The target was a DNA-binding transcriptional regulator of the ArsR family from Thermomonosporaceae, possibly a single domain of it.

Target sequence: MPDQATGGPREAAQLGCGAAVEPPSEKLREFLKGLASEQRQQMLELFAGGVELTVGTVAERLGIGQSNASQQLALLRRGGLLTSRKDGKQVRYRVDTLAVERSLTELQNYLRTCCPPSDTGDG

Its site spanned helical residues, including Gln42, Glu45, Leu46, Glu60, Arg61 and Gln66, a loop from Gly63 to Gly65, and Gln90 on a strand. The binder was an antibody Fv.

Starting sequences: VH: QVQLQQPGAELVKPGASVRLSCKASGYGALYYVIYWVRQRPGQGLQSIGGIFLLMEITNFNERFKTKATLTVDKSSSIAYLQLNSLTSEDSAVYYCTRSEETRSGPVFAYWGQGTLVTVSA VL: DIQMTQTTSSLSASLGDRVTISCRASQDVSDYLNWYQQKPDGTVKLLIYYADDLASGVSSRFSGSGSGTDYSLTIKNLEQEDIATYFCQQSYSGIKTFGGGTKLEIK

This is the structural model for those sequences.
């Protein structure tokens, strides 16, 4: 039998107290760094539909060198946008959907915390 | 099963433009990069550039970036190389080629038969 | 651009011979080095990729070797069908460049 909270003690912690804005986590910072490039945004588009791609295929499709592609993919992996696995001599990348969802949730919470409740009324 | 179909020859006048076609057949053709390679008579192979068909992303050898334009008709999977302001120096065979994924990355595994372009005054 | 140099432009050998064709890159290409065969009719075929990997359907008489800037293609037990021009190509950079080619003739 579910018991109703008797007016739970939420009061003082929530009234008039905006949440302190915590700095972004290291993971969220790396996520934002990973997205902060037009080249890496275009690179992410290659992974649409959940496909798995090698460094060589990414390099080929973007028309860039192997070393550049490897460095950019590593930045996306560091940011939690991609995950990788070894496949023989090659590394294969794909979107890390769970890590992306966690980062988007953290970003949304961070930004909402930066907008405290209005002093003119809670509507 | 992969075939790259090119017309056999084109005869053009100096100063004109020509558009060379490369029809890519096979499953998922748009998911590949089509490259273009020039070979002048008695000379070696020169890369012109490539186009990723699905997203129309191009890259060019610097020496060709004003001479050549790469496009695609995605509905027919036909890649095009347009050559502008033709001179006799542009007389050559023009190949298209498609990469294939290997265990060590993409390589030029499929080649068209080439189109002989003759620029004649 | 990475320049690819094949200093030998033509090579003459006898049936059954072993020949080696050299290729030098202007910078380290980290084994992103491929070999192609162009028959006299213009047909181009991949032989070797990533320095020493044999392409599907290619005879084991062909082998590749080398690293860094210096690479080689070896053909053992030369056959009449091996009359062709052989090109190296780097696939390390965004622009894939070819060597000038080595024409092989059977005497």

H: and L: mark heavy- and light-chain residues, numbered sequentially along each chain; unprefixed residues belong to the target. Every structure and outcome here was computed, and none was measured.

## Design 1

H:p.Phe52Tyr + H:p.Glu100Lys changed a CDR-H2 ring lying against Leu46 and Arg61, and a CDR-H3 residue with no steady contact. This variant was predicted to bind better than the start and became the current lead.

H:Tyr52 kept the packing and added a hydrogen bond to Arg61, H:Lys100 made no steady contact, and H:Glu101 lost its bond to Thr54. The pairing left the credit unresolved.

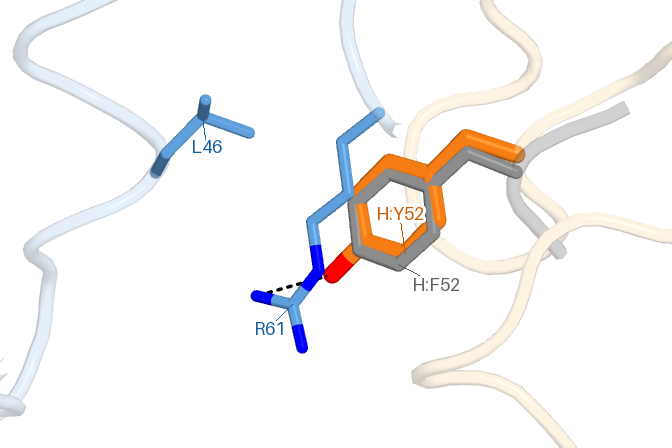
H:p.Phe52Tyr beside Leu46 and Arg61, with the old side chain gray, the new one orange and target residues blue. Throughout, dashed lines are the polar contacts of just the one model drawn; the text goes by what most predictions agree on, which may be fewer bonds.

## Design 2

In H:p.Tyr31Asp + H:p.Arg103Lys + L:p.Val29Ile, the first old residue bonded to Arg61 through its backbone, the second grazed Gln90, and the third had no steady contact. The result was a predicted affinity gain, and all three were carried forward.

H:Asp31 kept the backbone bond, H:Lys103 made one to Gln90, and L:Ile29 remained without steady contact. The Gln90 bond may have helped, though no mutation was isolated.

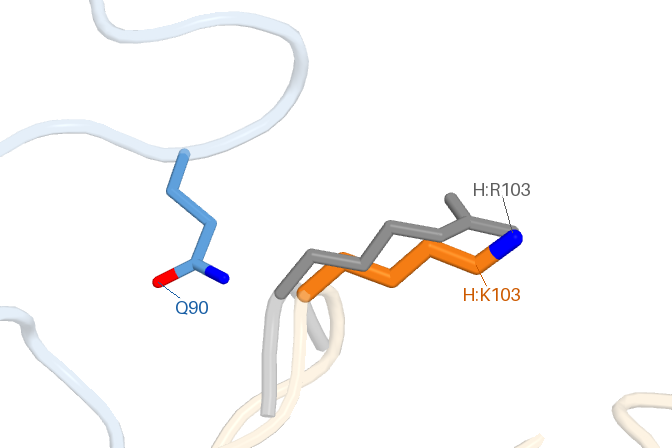
H:p.Arg103Lys beside Gln90.

## Design 3

H:p.Tyr52Met replaced the ring that packed on Leu46 and Arg61 and hydrogen-bonded to the latter. It lowered predicted affinity, so the current lead stood.

H:Met52 retained only the Arg61 packing. A flexible chain probably could not span both residues as a flat ring did.

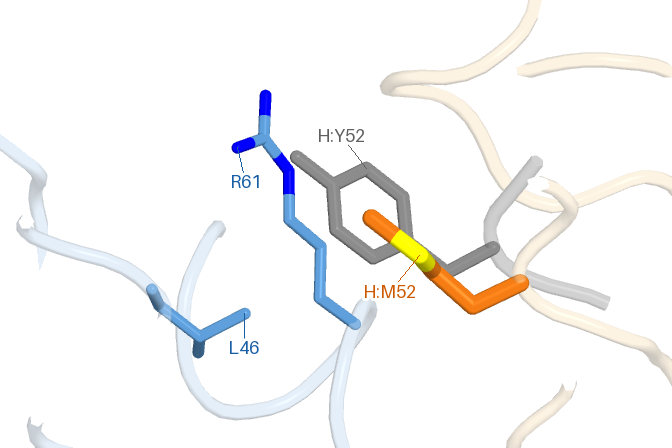
H:p.Tyr52Met beside Leu46 and Arg61.

## Design 4

L:p.Tyr92Asn + L:p.Gly94His altered CDR-L3, where the tyrosine lay against Gln66 and shared a backbone hydrogen bond with it, and the glycine skimmed the Gly63–Gly65 loop. The variant was predicted to bind worse than the current lead.

L:Asn92 kept the bond but lost the packing, while L:His94 leaned on Ile64. Either the missing ring or crowding at the loop could have been responsible.

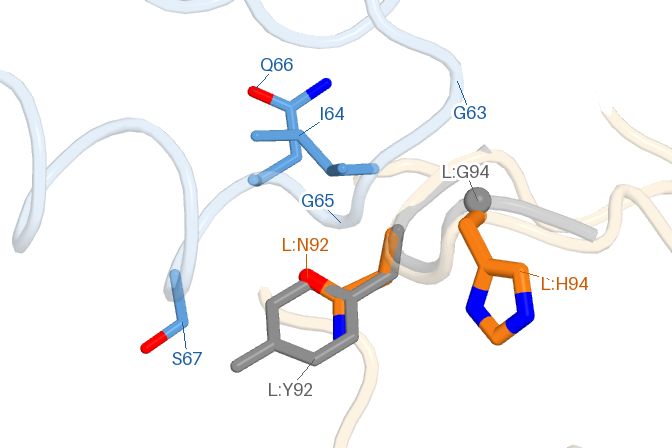
L:p.Tyr92Asn + L:p.Gly94His beside target residues Gly63 to Ser67.

## Design 5

H:p.Gly105Glu + L:p.Gly94Trp replaced two glycines that brushed Gln90 and the Gly63–Gly65 loop, respectively. A large affinity loss was predicted.

H:Glu105 only grazed Gln66 and Gln90, while L:Trp94 packed on Glu60, Gly63 and Ile64. H:Tyr35 and H:Asn59 gained contacts, but H:Glu101 lost its bond to Thr57 and the light chain loosened around Gln66. The added bulk may have displaced neighboring contacts.

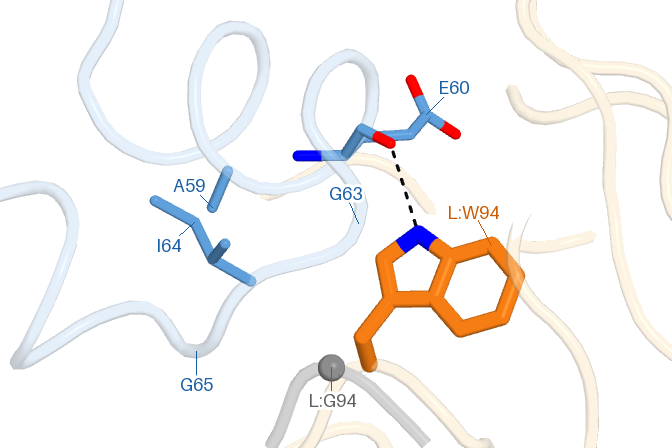
L:p.Gly94Trp beside Glu60, Gly63, Ile64 and Gly65.

## Design 6

H:p.Ser99Lys replaced a CDR-H3 serine hydrogen-bonded to Glu60. It sharply lowered predicted affinity.

Despite its opposite charge, H:Lys99 merely packed against Glu60. H:Pro106 lost contact with that glutamate, although new contacts appeared elsewhere, including an L:Asp53 salt bridge to Lys89. Lysine was probably too long for a space suited to a short hydrogen-bond donor.

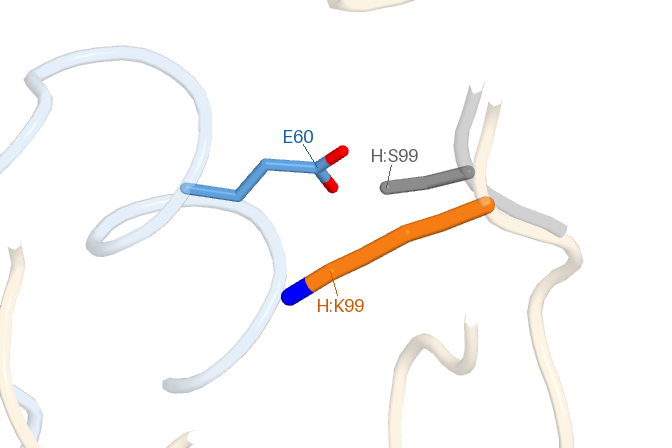
H:p.Ser99Lys beside Glu60.

## Design 7

H:p.Lys103Gly + H:p.Ser104Ile + L:p.Tyr32Ala changed a residue backbone-bonded to Gln90, a neighbor that grazed Gln90, and a ring that packed on and bonded to Gln66. The variant was predicted to bind less well.

H:Ile104 packed on Gln90 and H:Tyr35 engaged Glu60, but H:Gly103 and L:Ala32 scarcely reached the target. Weakening the hold on both glutamines likely outweighed those additions.

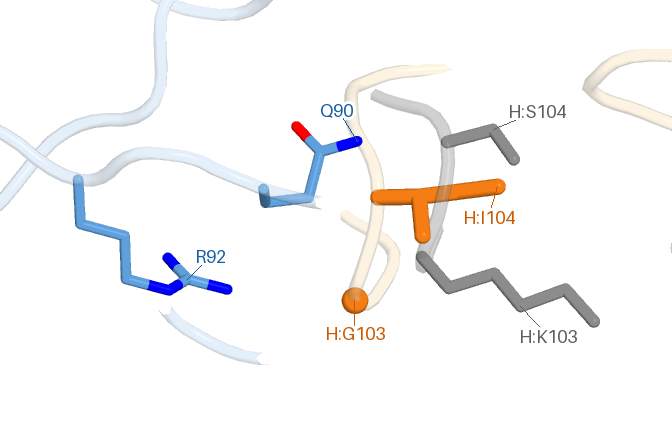
H:p.Lys103Gly + H:p.Ser104Ile beside Gln90 and Arg92.

## Design 8

H:p.Ser99Gly removed the side chain that hydrogen-bonded to Glu60. The prediction was an affinity loss.

H:Gly99 hardly met Glu60, and L:Tyr32 lost its bond to Gln66. H:Tyr35 gained a bond and packing at Glu60, apparently without compensating. With both a longer and a smaller residue faring worse, serine's particular fit seemed to matter.

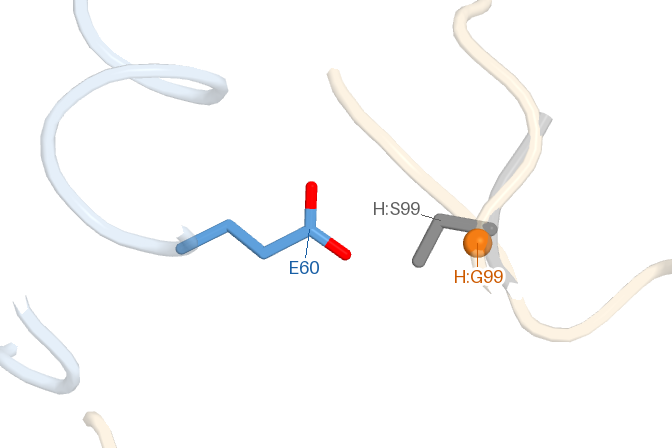
H:p.Ser99Gly beside Glu60.

## Design 9

H:p.Tyr52Trp + H:p.Ser104Arg replaced the ring against Leu46 and Arg61 and the serine at the edge of Gln90. Together they greatly reduced predicted affinity.

H:Trp52 kept the packing without the hydrogen bond, and H:Arg104 pressed against the like-charged Lys89. H:Gly105 gained a backbone bond to Gln90, but H:Met55 and H:Ile57 lost Glu45 and Gln42, respectively. Repulsion, an oversized ring or both could explain the result.

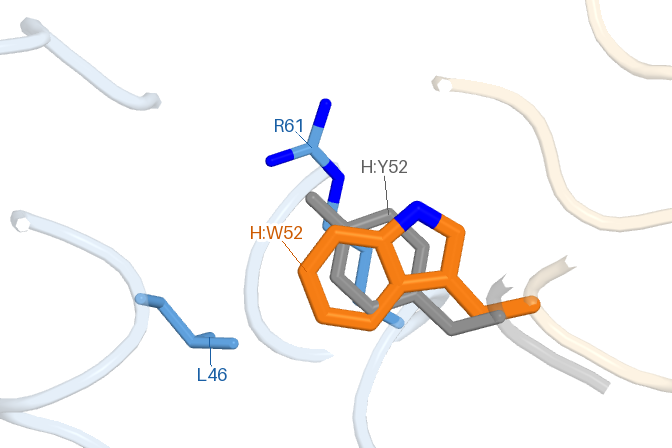
H:p.Tyr52Trp beside Leu46 and Arg61.

## Design 10

H:p.Phe108Ile changed a CDR-H3 ring in only faint contact with Glu60. The variant was predicted to bind better and became the current lead.

H:Ile108 had no steady target contact, but H:Tyr35 now packed on and bonded to Glu60. The smaller residue may have let its surroundings settle. Those H:Tyr35 contacts had also appeared in weaker designs, so they did not guarantee a gain.

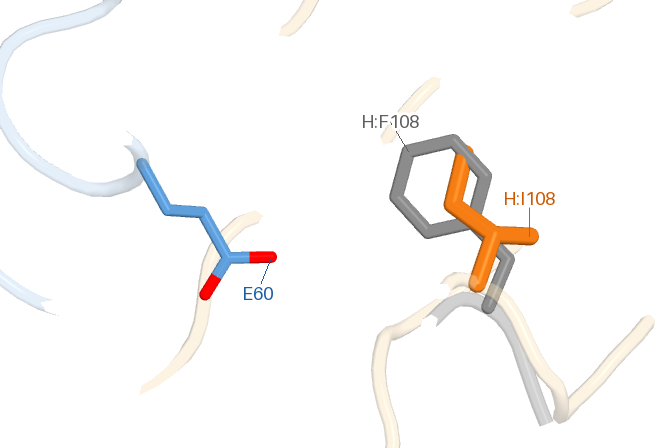
H:p.Phe108Ile near Glu60.

## Design 11

H:p.Tyr52Phe removed the hydroxyl from the ring that lay on Leu46 and bonded to Arg61. Predicted affinity was about equal, and the current lead kept its tyrosine.

H:Phe52 still packed on both residues, while H:Met55 lost Glu45 and H:Lys103 drew near the like-charged Lys89. The ring seemed to matter more than its hydrogen bond, which cautioned against crediting the hydroxyl for design 1.

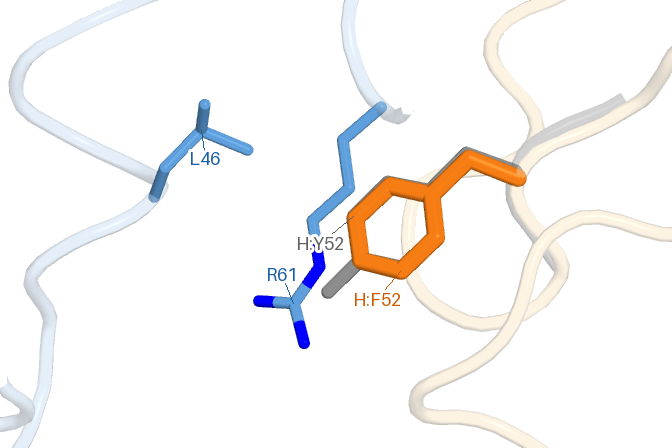
H:p.Tyr52Phe beside Leu46 and Arg61.

## Design 12

H:p.Asp31Glu + H:p.Gly105Ser + L:p.Tyr32Ser changed residues that, respectively, bonded to Arg61 through the backbone, brushed Gln90 and packed on Gln66. The combination lowered predicted affinity.

H:Glu31 added a salt bridge to Arg61, L:Ser32 bonded to Gln66, and H:Ser104 gained a backbone bond to Gln90; H:Ser105 made only glancing contacts. The new polar interactions perhaps could not repay losing the ring or the glycine's flexibility.

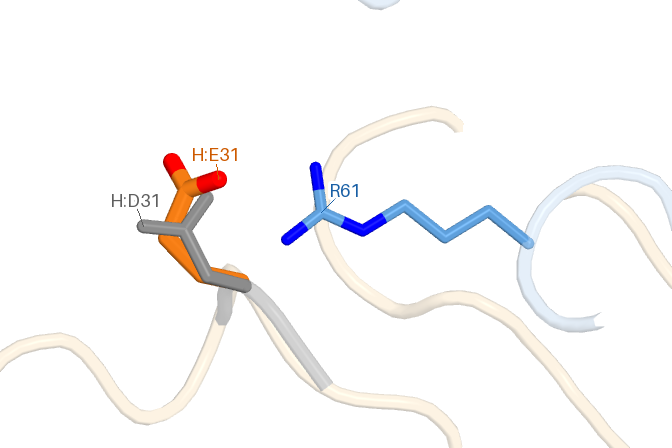
H:p.Asp31Glu beside Arg61.

## Design 13

H:p.Tyr52Phe + H:p.Pro106Asp changed the ring at Leu46 and Arg61 and a proline resting on Gly56, Thr57 and Glu60. This variant was expected to bind worse.

H:Phe52 kept its packing. H:Asp106 bonded to Thr57 and formed one of several new salt bridges, with Arg61, but the H:Ser99–Glu60 and H:Lys103–Gln90 bonds disappeared. Since H:p.Tyr52Phe alone was neutral, the proline mutation was the likelier cause, perhaps because proline had held CDR-H3 in shape.

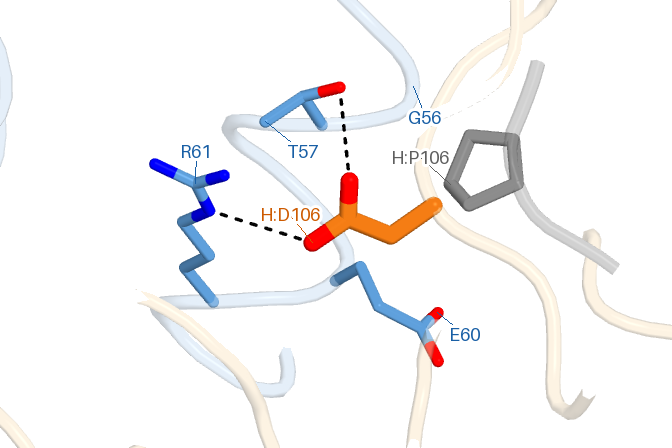
H:p.Pro106Asp beside Gly56, Thr57, Glu60 and Arg61.

## Design 14

H:p.Tyr52Met again replaced the ring against Leu46 and Arg61, now alongside H:Ile108. Affinity was predicted to fall.

H:Met52 packed only on Arg61, and H:Val33 lost its contact with that arginine. This reinforced the inference that reaching Leu46 called for a ring.

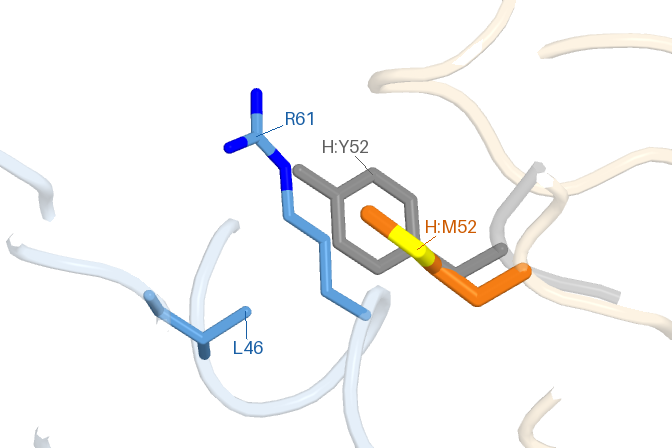
H:p.Tyr52Met beside Leu46 and Arg61.

## Design 15

H:p.Met55Phe + H:p.Ser99Thr changed a methionine lying on Glu45 and Leu46 and the serine bonded to Glu60. The pair lowered predicted affinity.

Both new residues kept those contacts, and H:Thr99 added packing on Glu60. However, H:Tyr35 lost its Glu60 bond, H:Glu101 approached that like charge, and H:Asp31 traded its backbone bond to Arg61 for a salt bridge. Crowding around Glu60 was plausible, though neither mutation was isolated.

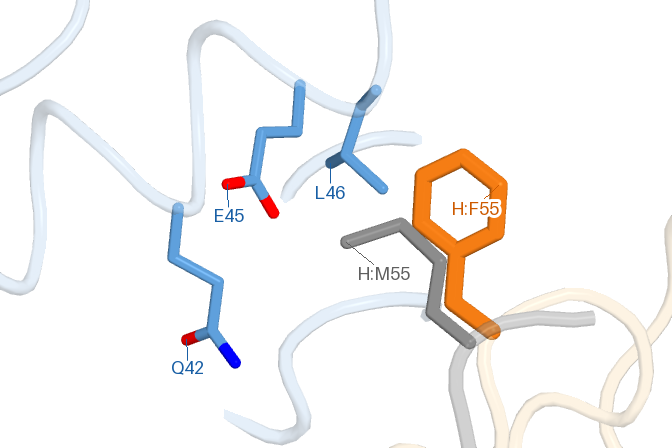
H:p.Met55Phe beside Gln42, Glu45 and Leu46.

## What the predictions favored

Design 10 was the best overall, with a confidently modelled interface and far better predicted binding than the start. It carried H:p.Tyr31Asp + H:p.Phe52Tyr + H:p.Glu100Lys + H:p.Arg103Lys + H:p.Phe108Ile + L:p.Val29Ile.

Final sequences: VH: QVQLQQPGAELVKPGASVRLSCKASGYGALDYVIYWVRQRPGQGLQSIGGIYLLMEITNFNERFKTKATLTVDKSSSIAYLQLNSLTSEDSAVYYCTRSKETKSGPVIAYWGQGTLVTVSA VL: DIQMTQTTSSLSASLGDRVTISCRASQDISDYLNWYQQKPDGTVKLLIYYADDLASGVSSRFSGSGSGTDYSLTIKNLEQEDIATYFCQQSYSGIKTFGGGTKLEIK

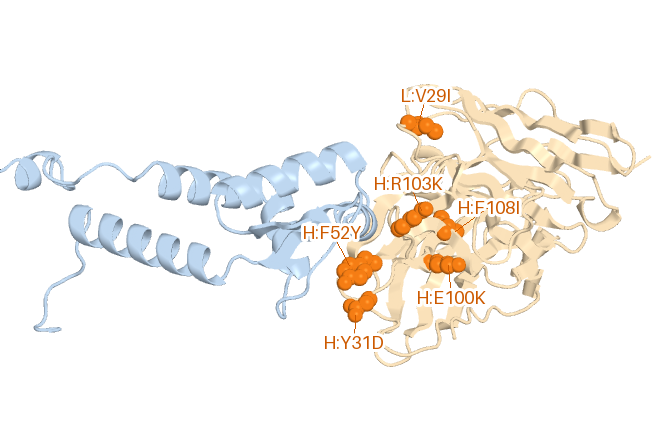
The final complex, with the target pale blue, the binder pale orange and side chains differing from the start as orange spheres.

At Glu60, the predictions favored the short hydroxyl of H:Ser99, supported by H:Tyr35 and H:Pro106, with isoleucine rather than phenylalanine at H:108. Across Leu46 and Arg61, they favored tyrosine or phenylalanine at H:52, with hydrophobic H:Val33, H:Met55 and H:Ile57 nearby. Backbone bonds ran from H:Asp31 to Arg61 and from H:Lys103 to Gln90, while L:Tyr32 and L:Tyr92 packed on Gln66.

The predictions argued against lysine or glycine at H:99 and methionine at H:52. Less certainly, because mutations came together, they disfavored replacing H:Pro106, H:Gly105 or L:Gly94, shrinking the tyrosines at Gln66, or adding positive charge beside Lys89. New salt bridges did not make up for disturbing these close-fitting contacts.